# A nanobody against a Hymenobacter CBM-cenC domain-containing protein

The starting design was a nanobody modelled with all three CDRs against the strands and adjoining loops of a CBM-cenC domain-containing protein from Hymenobacter. All structures and effects here were computed rather than measured, and real binding may differ.

Target: MHLNKLTGLWAALGLLALSACTSAPENAAPDARYFTTNDFESVVGWETEGLSITDEHAHSGRLAVRVNKDREYGHTYDRALSQLSPRAIPAIEAEGWVYLAGPGSTGALVVQVVQGSGADFKVLYSQQLNLTDRVKDYGSWQQVQWKAPLTANLPADAHLRFFLWRNNATEPLYLDDIRLRIAE

Starting nanobody: QVQLQESGGGLVQAGGSLRLSCTYSGQGFQFYSMGWFRQAPGKERETVATISSGGGSTQYADAVKGRFTISRDNAKDTVYLEMNSLKPEDTAVYYCASEFVFPGYRGNPNWGQGTQVTVSS

Co-folded model of the target and the binder:
């Protein structure tokens, strides 16, 4: 979180005042509309299938998620729909930061709903945001906001999943500071 | 339940070509790795070629490198095997399979019914 970056160096002169610059008036509480946020700083060691967490680039802190030729999927959010809401969820909104190394960073953000395990596993629904359609400034962190509508009649015990996907990318791409909320 | 359906097999003379297709029914095809496998009479099933979920990575058995090409079309939920310069030893039942390699989860492969390829000398 924390907004007050810089700012205002040039402004400093007039204002002693203060306090603002280095730290924006940080809203103290997290925005309760978001049911999860992740800056990937405290999840090291929680992945069981190899590491997508890297220190090569980060928007905040030291760490971010990376996918590349050797890692198809990033660290995944996974939660039963009934654990997110007692009612049907019309849409999921994701807001976060992406770093695309180049025009070959043709990966995506994915929202999907899955059910079952083992041989009974199935994807009931998915949507994706192809990141090179949205972001054209490579080599720097860019903010994205994406609303993924969900279909009606998803079982309450199905699981919502959210992750960064390599797709067919030939250059790496990164995700940091993601937050998710239920949207209309 | 995932269902895979192969087509395109048949009889062809040595040196000829065939294109196999495998259509996936269901959701989420783009997230499965896909492969072609073959089994000749009296032999164990062997890998022919595999392709990653997004299509960016392929692998081939040594016996088919340079002659076979695997590809996929995620908009049509289909994986292909283009087979050129066919040899009698390529004669086999060819199977399409999807392997689920998803973060935090790995399921058993789903297999198609197979399509016969026969290469006459």
């Amino acid at each position: 979180m924390h907004l007050n970056k810089l700012t205002g160096l040039w402004a400093a002169l007039g204002l002693l005042a203060l306090s603002a610059c280095t730290s924006a008036p940080e809203n103290a509480a997290p925005d309760a509309r978001y049911f999860t946020t992740n800056d990937f700083e405290s999840v090291v060691g929680w992945e069981t299938e190899g590491l997508s967490i890297t220190d090569e680039h980060a928007h905040s802190g030291r760490l971010a998620v990376r996918v590349n030729k050797d890692r198809e999927y990033g660290h995944t959010y996974d939660r039963a729909l009934s654990q997110l809401s007692p009612r049907a969820i019309p849409a999921i909104e994701a807001e976060g930061w992406v770093y695309l190394a180049g025009p070959g960073s043709t990966g995506a953000l994915v929202v999907q709903v899955v059910q079952g395990s083992g041989a009974d596993f199935k994807v009931l629904y998915s949507q994706q945001l192809n990141l090179t359609d949205r972001v054209k400034d490579y080599g720097s962190w860019q903010q994205v906001q994406w609303k993924a509508p969900l279909t009606a009649n998803l079982p309450a015990d199905a699981h919502l999943r959210f992750f960064l996907w390599r797709n067919n990318a030939t250059e790496p791409l990164y995700l940091d500071d993601i937050r998710l909320r239920i949207a209309e | 339940q995932v269902q895979l359906q192969e087509s395109g097999g048949g009889l062809v003379q040595a040196g000829g070509s065939l294109r196999l297709s495998c259509t996936y029914s269901g959701q989420g095809f783009q997230f499965y790795s896909m492969g072609w496998f073959r089994q000749a009479p009296g032999k164990e099933r062997e890998t022919v070629a595999t392709i990653s979920s997004g299509g960016g990575s392929t692998q081939y058995a040594d016996a088919v490198k340079g002659r076979f090409t695997i590809s996929r079309d995620n908009a049509k939920d289909t994986v292909y095997l283009e087979m050129n310069s066919l040899k009698p030893e390529d004669t086999a039942v060819y199977y399409c399979a999807s392997e689920f390699v998803f973060p935090g989860y790995r399921g058993n492969p789903n297999w198609g019914q197979g399509t016969q390829v026969t290469v006459s000398s």

Numbering runs sequentially along each chain, without an antibody scheme, and residues are the nanobody's unless assigned to the target.

In CDR1, Q27 lay against target V123 and L124, Q30 against target W165, and F31 against target V110, S126 and W165. In CDR2, S52 hydrogen-bonded to target R166, and S53 to target Y73 and W165. CDR3 set F100 and Y105 against target F121, P103 against target Y73, and F102 among target Y73, R161 and F163. This design was the first parent, the running best from which mutants were made.

## 1. S57T and V101L

The S57T, V101L mutant's predicted binding was on par with the parent's. T57 skimmed target R166 as serine had, and also target K69, while position 101 traded a glancing contact with target Y73 for one with target E49. Neither larger side chain found firm packing, and Y105 lost its hydrogen bond to the target G118 backbone. The parent stayed.

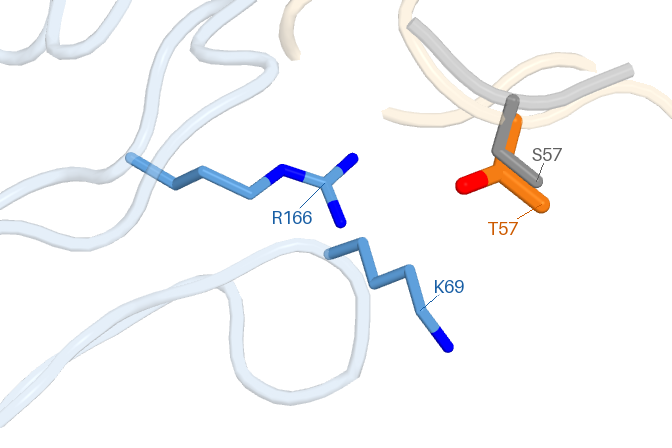
S57T near target K69 and R166, with the old side chain gray, the new one orange and target residues blue. Only one of the repeated predictions is pictured each time, with dashes for its possible hydrogen bonds; the text follows the consensus of the predictions, so the two can differ.

## 2. F102I and G104A

With F102I and G104A, the nanobody likely ranked below the parent as a binder. F102 had rested among target Y73, R161 and F163, and G104 had grazed target E49, but the mutant could not be placed reliably. Losing a flat ring among aromatics and an arginine may have hurt, though the substitutions were not separated.

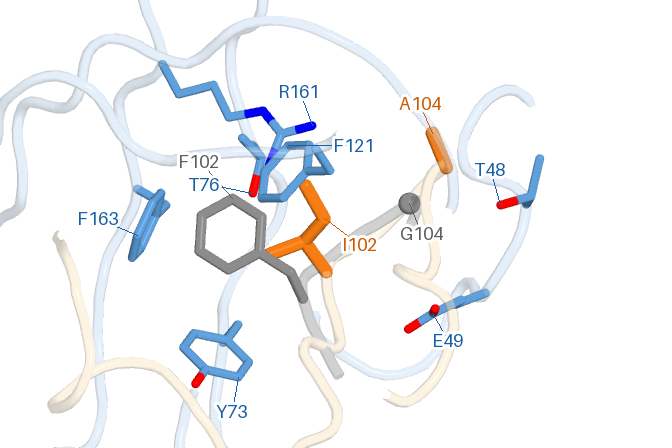
F102I and G104A with target E49, Y73, R161 and F163.

## 3. G56L and F102I

Once G56L and F102I were made, the nanobody was expected to bind worse. G56 had no steady target contact to lose, and the mutant's pose was too uncertain to read. Suspicion fell on F102I, shared with the previous mutant.

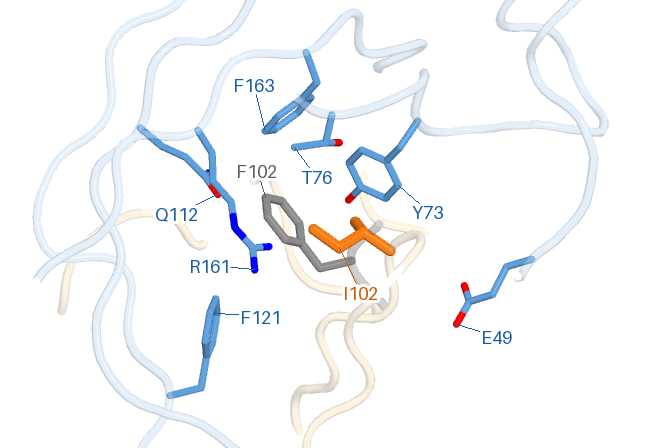
F102I beside target Y73, R161 and F163.

## 4. F31M and F102Y

For F31M with F102Y, predicted binding deteriorated. Methionine removed the ring that had met target V110 and W165, while tyrosine added a hydroxyl to the ring beside target F163. Either could have disturbed the fit, but no dependable pose emerged to say which.

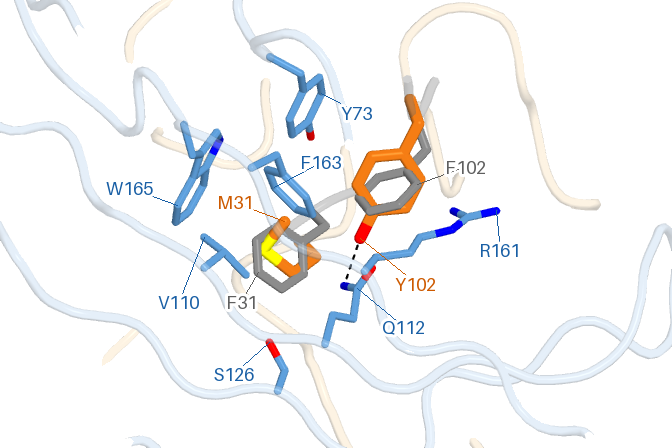
F31M and F102Y with target Y73, V110, F163 and W165.

## 5. V101L and G104A

The V101L, G104A mutant's modelled binding was weaker than the parent's. The original residues had only brushed target Y73 and E49, respectively, and the mutant had no trustworthy placement, so the contacts did not explain the loss.

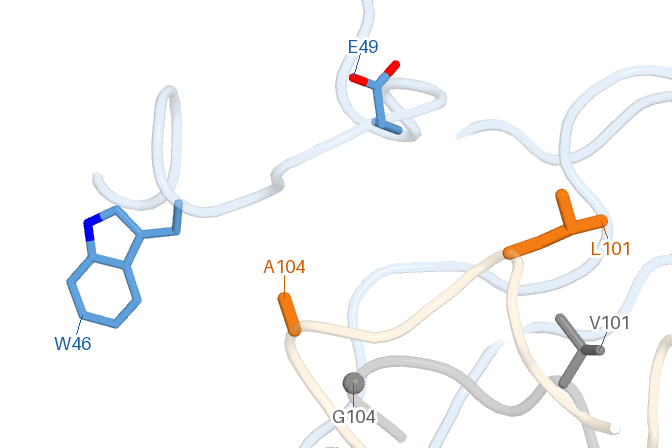
V101L and G104A near target W46 and E49.

## 6. G56L and S57T

With G56L and S57T, the nanobody likely ranked above the parent as a binder. Where glycine had offered no side chain, L56 lay against target K69, R166 and N168, while position 57 still only grazed target R166. Y105 gained packing against target R161 and lost its hydrogen bond to target G118.

Leucine plausibly suited the aliphatic stems of the target's lysine and arginine, although it was not tested alone. Both substitutions were carried forward.

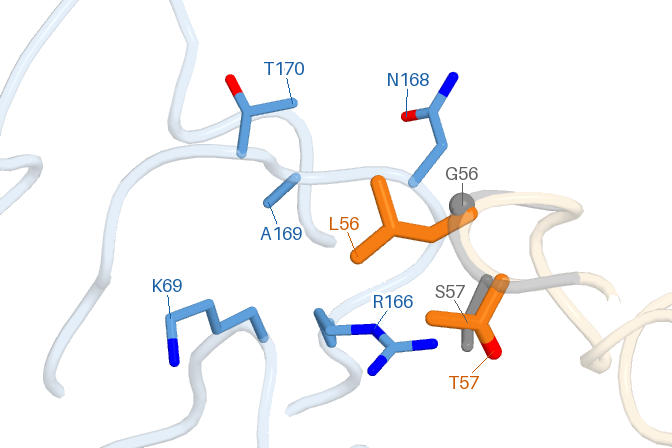
G56L and S57T with target K69, R166, N168 and A169.

## 7. F102I and G104A

Made on the new parent, F102I and G104A were again expected to worsen binding. F102 had contacted target Y73, T76, R161 and F163, with G104 just reaching target E49, and the mutant again lacked a reliable pose. The altered CDR2 apparently could not compensate.

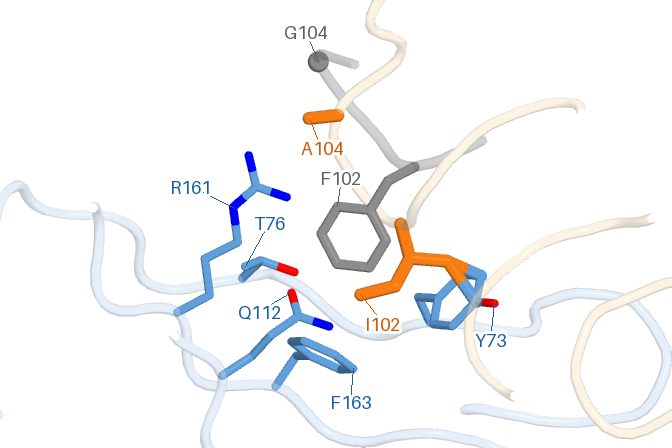
F102I and G104A with target Y73, T76, R161 and F163.

## 8. F100Y and V101L

For F100Y with V101L, predicted binding improved. Y100 kept the ring contact with target F121 and added hydrogen bonds to target Q112 and R161. L101, like valine, only brushed target Y73, while N108 gained packing and a backbone hydrogen bond with target G118.

The hydroxyl seemed to exploit polar partners beside the aromatic contact, though a contribution from leucine could not be excluded. This mutant became the parent.

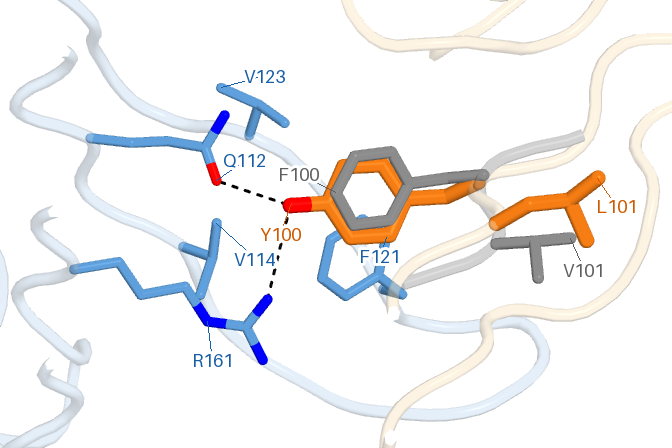
F100Y and V101L with target Q112, F121 and R161.

## 9. L101F and P103D

The L101F, P103D mutant's computed binding was far weaker than the parent's. L101 had made little contact, whereas P103 had rested against target E49 and Y73. Aspartate could have been repelled by that glutamate or loosened the loop, and phenylalanine could have crowded it. Without a credible pose, these remained guesses.

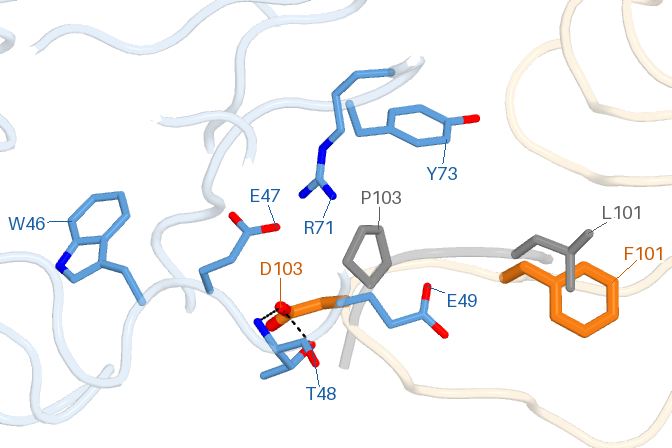
L101F and P103D near target E47, E49 and Y73.

## 10. S53G and Y100F

With S53G and Y100F, the nanobody likely ranked below the parent. S53 had hydrogen-bonded to target E72, Y73 and W165, and glycine kept only faint contact. F100 still met target F121 but lacked the bonds to target Q112 and R161. F31 and L56 also lost some packing. The result suggested that at least one of these hydroxyls mattered.

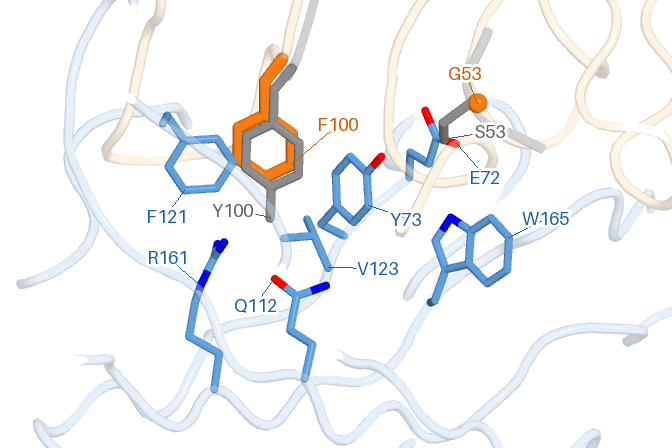
S53G and Y100F with target E72, Y73, Q112, R161 and W165.

## 11. G28A and G104A

Once G28A and G104A were made, the nanobody was expected to bind better. A28 settled against target V123, which glycine had scarcely reached, while A104 remained at the fringe of target E49. L101 now lay against target E72 and Y73, and Y105 hydrogen-bonded to target D78. In exchange, Q27 lost target L124, and F31 lost target S126 and its backbone bond to target Y73.

The methyl groups may have filled space or restrained the loops. L101 and A104 had fared worse together in mutant 5, so their effect appeared to depend on context. Both alanines were carried forward.

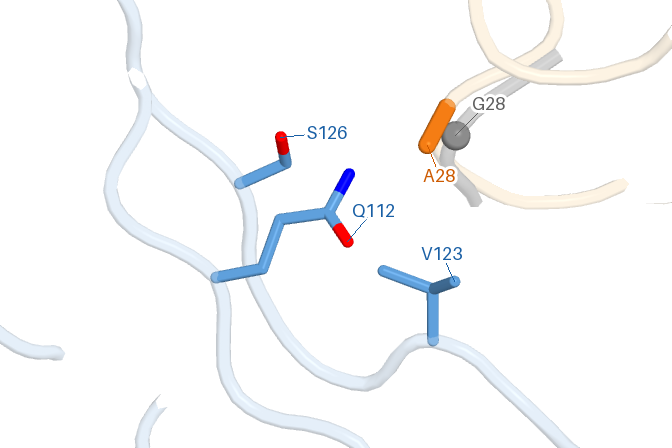
G28A near target Q112, V123 and S126.

## 12. Y100E and Y105M

For Y100E with Y105M, predicted binding deteriorated sharply. Both tyrosines had rested against target F121, with Y100 hydrogen-bonding to target Q112 and Y105 to target D78. The mutant could not be positioned with confidence, perhaps because it lost both rings and brought a charge to a hydrophobic patch.

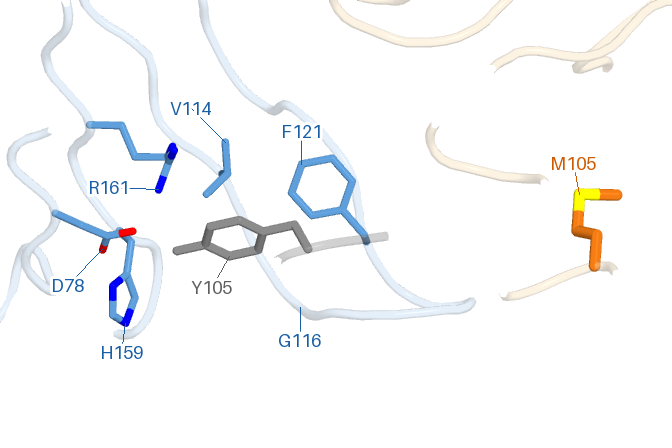
Y105M laid onto the parent's pose, with target D78, V114, F121 and R161.

## 13. S33T and F102I

The S33T, F102I mutant's modelled binding was far weaker than the parent's. Position 33 made no steady target contact before or after. I102 kept target Y73 and F163 but lost target R161, and L101 came away from target E72 and Y73. New contacts from S53, P103 and N108 apparently did not make up the difference.

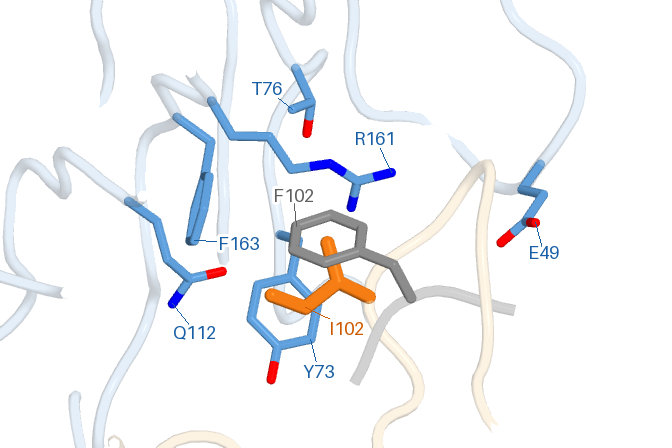
F102I among target Y73, R161 and F163.

## 14. E99R and F102I

With E99R and F102I, the nanobody likely ranked far below the parent. Neither residue at 99 engaged the target steadily, and I102 retained target Y73, R161 and F163, so losing the arginine contact could not explain every F102I result. L101 again lost its packing, and Y105 its bond to target D78. Either the changed shape or the charge reversal may have unsettled CDR3.

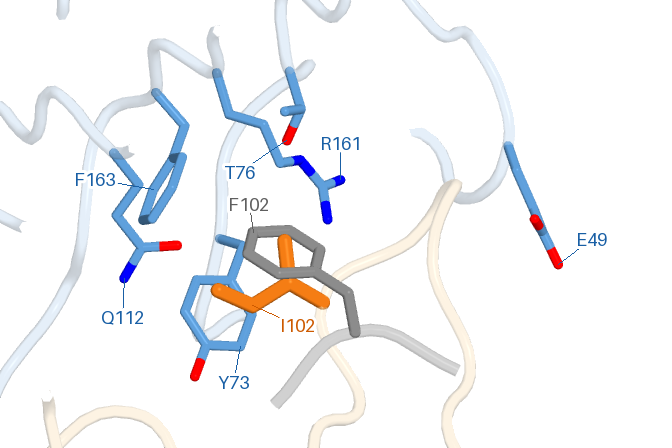
F102I with target Y73, T76, R161 and F163.

## 15. L101W and G107Q

Once L101W and G107Q were made, the nanobody was expected to bind much worse. W101 met target Y73 and F163, where leucine had met target E72 and Y73, and Q107 firmed up a slight contact with target G118. CDR2 gained hydrogen bonds, but F102 lost target Y73 and F163, suggesting that the bulky indole had displaced its neighbour.

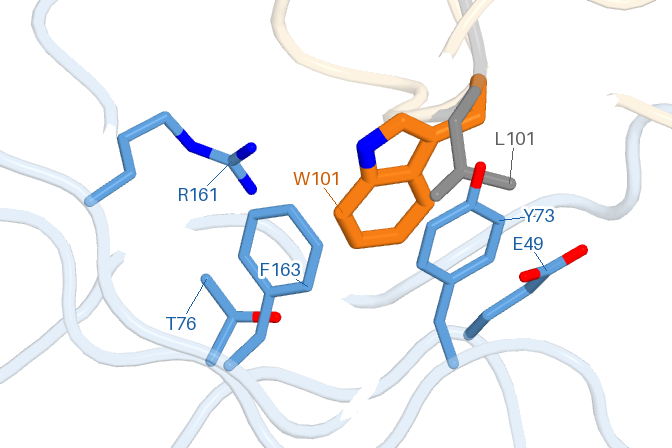
L101W with target Y73, R161 and F163, the parent laid onto the mutant's pose.

## 16. Y32M and P103M

For Y32M with P103M, predicted binding fell steeply. Y32 had only skimmed target F121 and V123, P103 had rested against target E49, and the mutant's placement was unreliable. Both mutants lacking P103 fared badly, hinting at a role in loop shape, though each carried another substitution.

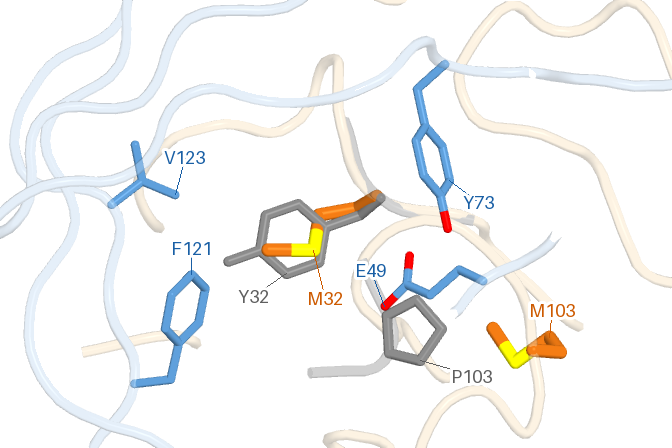
Y32M and P103M laid onto the parent's pose, with target E49, Y73, F121 and V123.

## The final design and what the target favored

The best design was mutant 11, carrying G28A, G56L, S57T, F100Y, V101L and G104A. It was predicted to bind far better than the starting design, with moderate confidence in the modelled interface.

Final nanobody: QVQLQESGGGLVQAGGSLRLSCTYSGQAFQFYSMGWFRQAPGKERETVATISSGGLTTQYADAVKGRFTISRDNAKDTVYLEMNSLKPEDTAVYYCASEYLFPAYRGNPNWGQGTQVTVSS

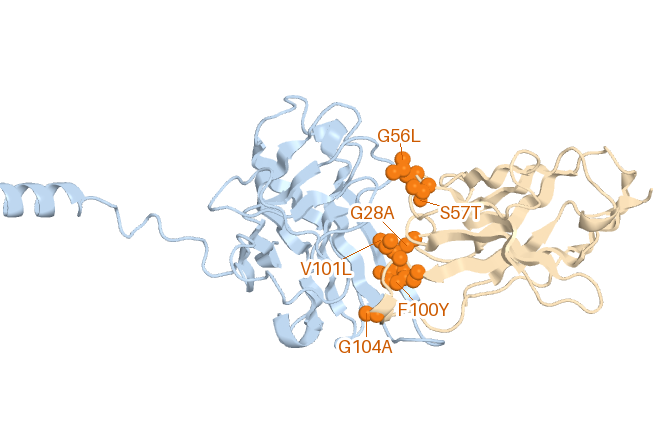
The final complex, with the target pale blue, the nanobody pale orange and side chains that differ from the start as orange spheres.

The predictions favored an aromatic core: F31 against target V110, F163 and W165, and F102 among target Y73, R161 and F163. Tyrosines at 100 and 105 combined packing against target F121 with hydrogen bonds to target Q112 and D78, respectively. Around that core, the favored design had serines at 52 and 53 bonding to target R166 and W165, alanine at 28 against target V123, leucine at 56 across target K69, R166, N168 and A169, and leucine at 101 beside target E72 and Y73.

Because substitutions came in pairs, the cautions apply less surely to any single position. The predictions disfavored mutants that replaced F102 or P103, put an aromatic at 101, removed the hydroxyls at 53 and 100, or gave up the rings at 31, 100 and 105.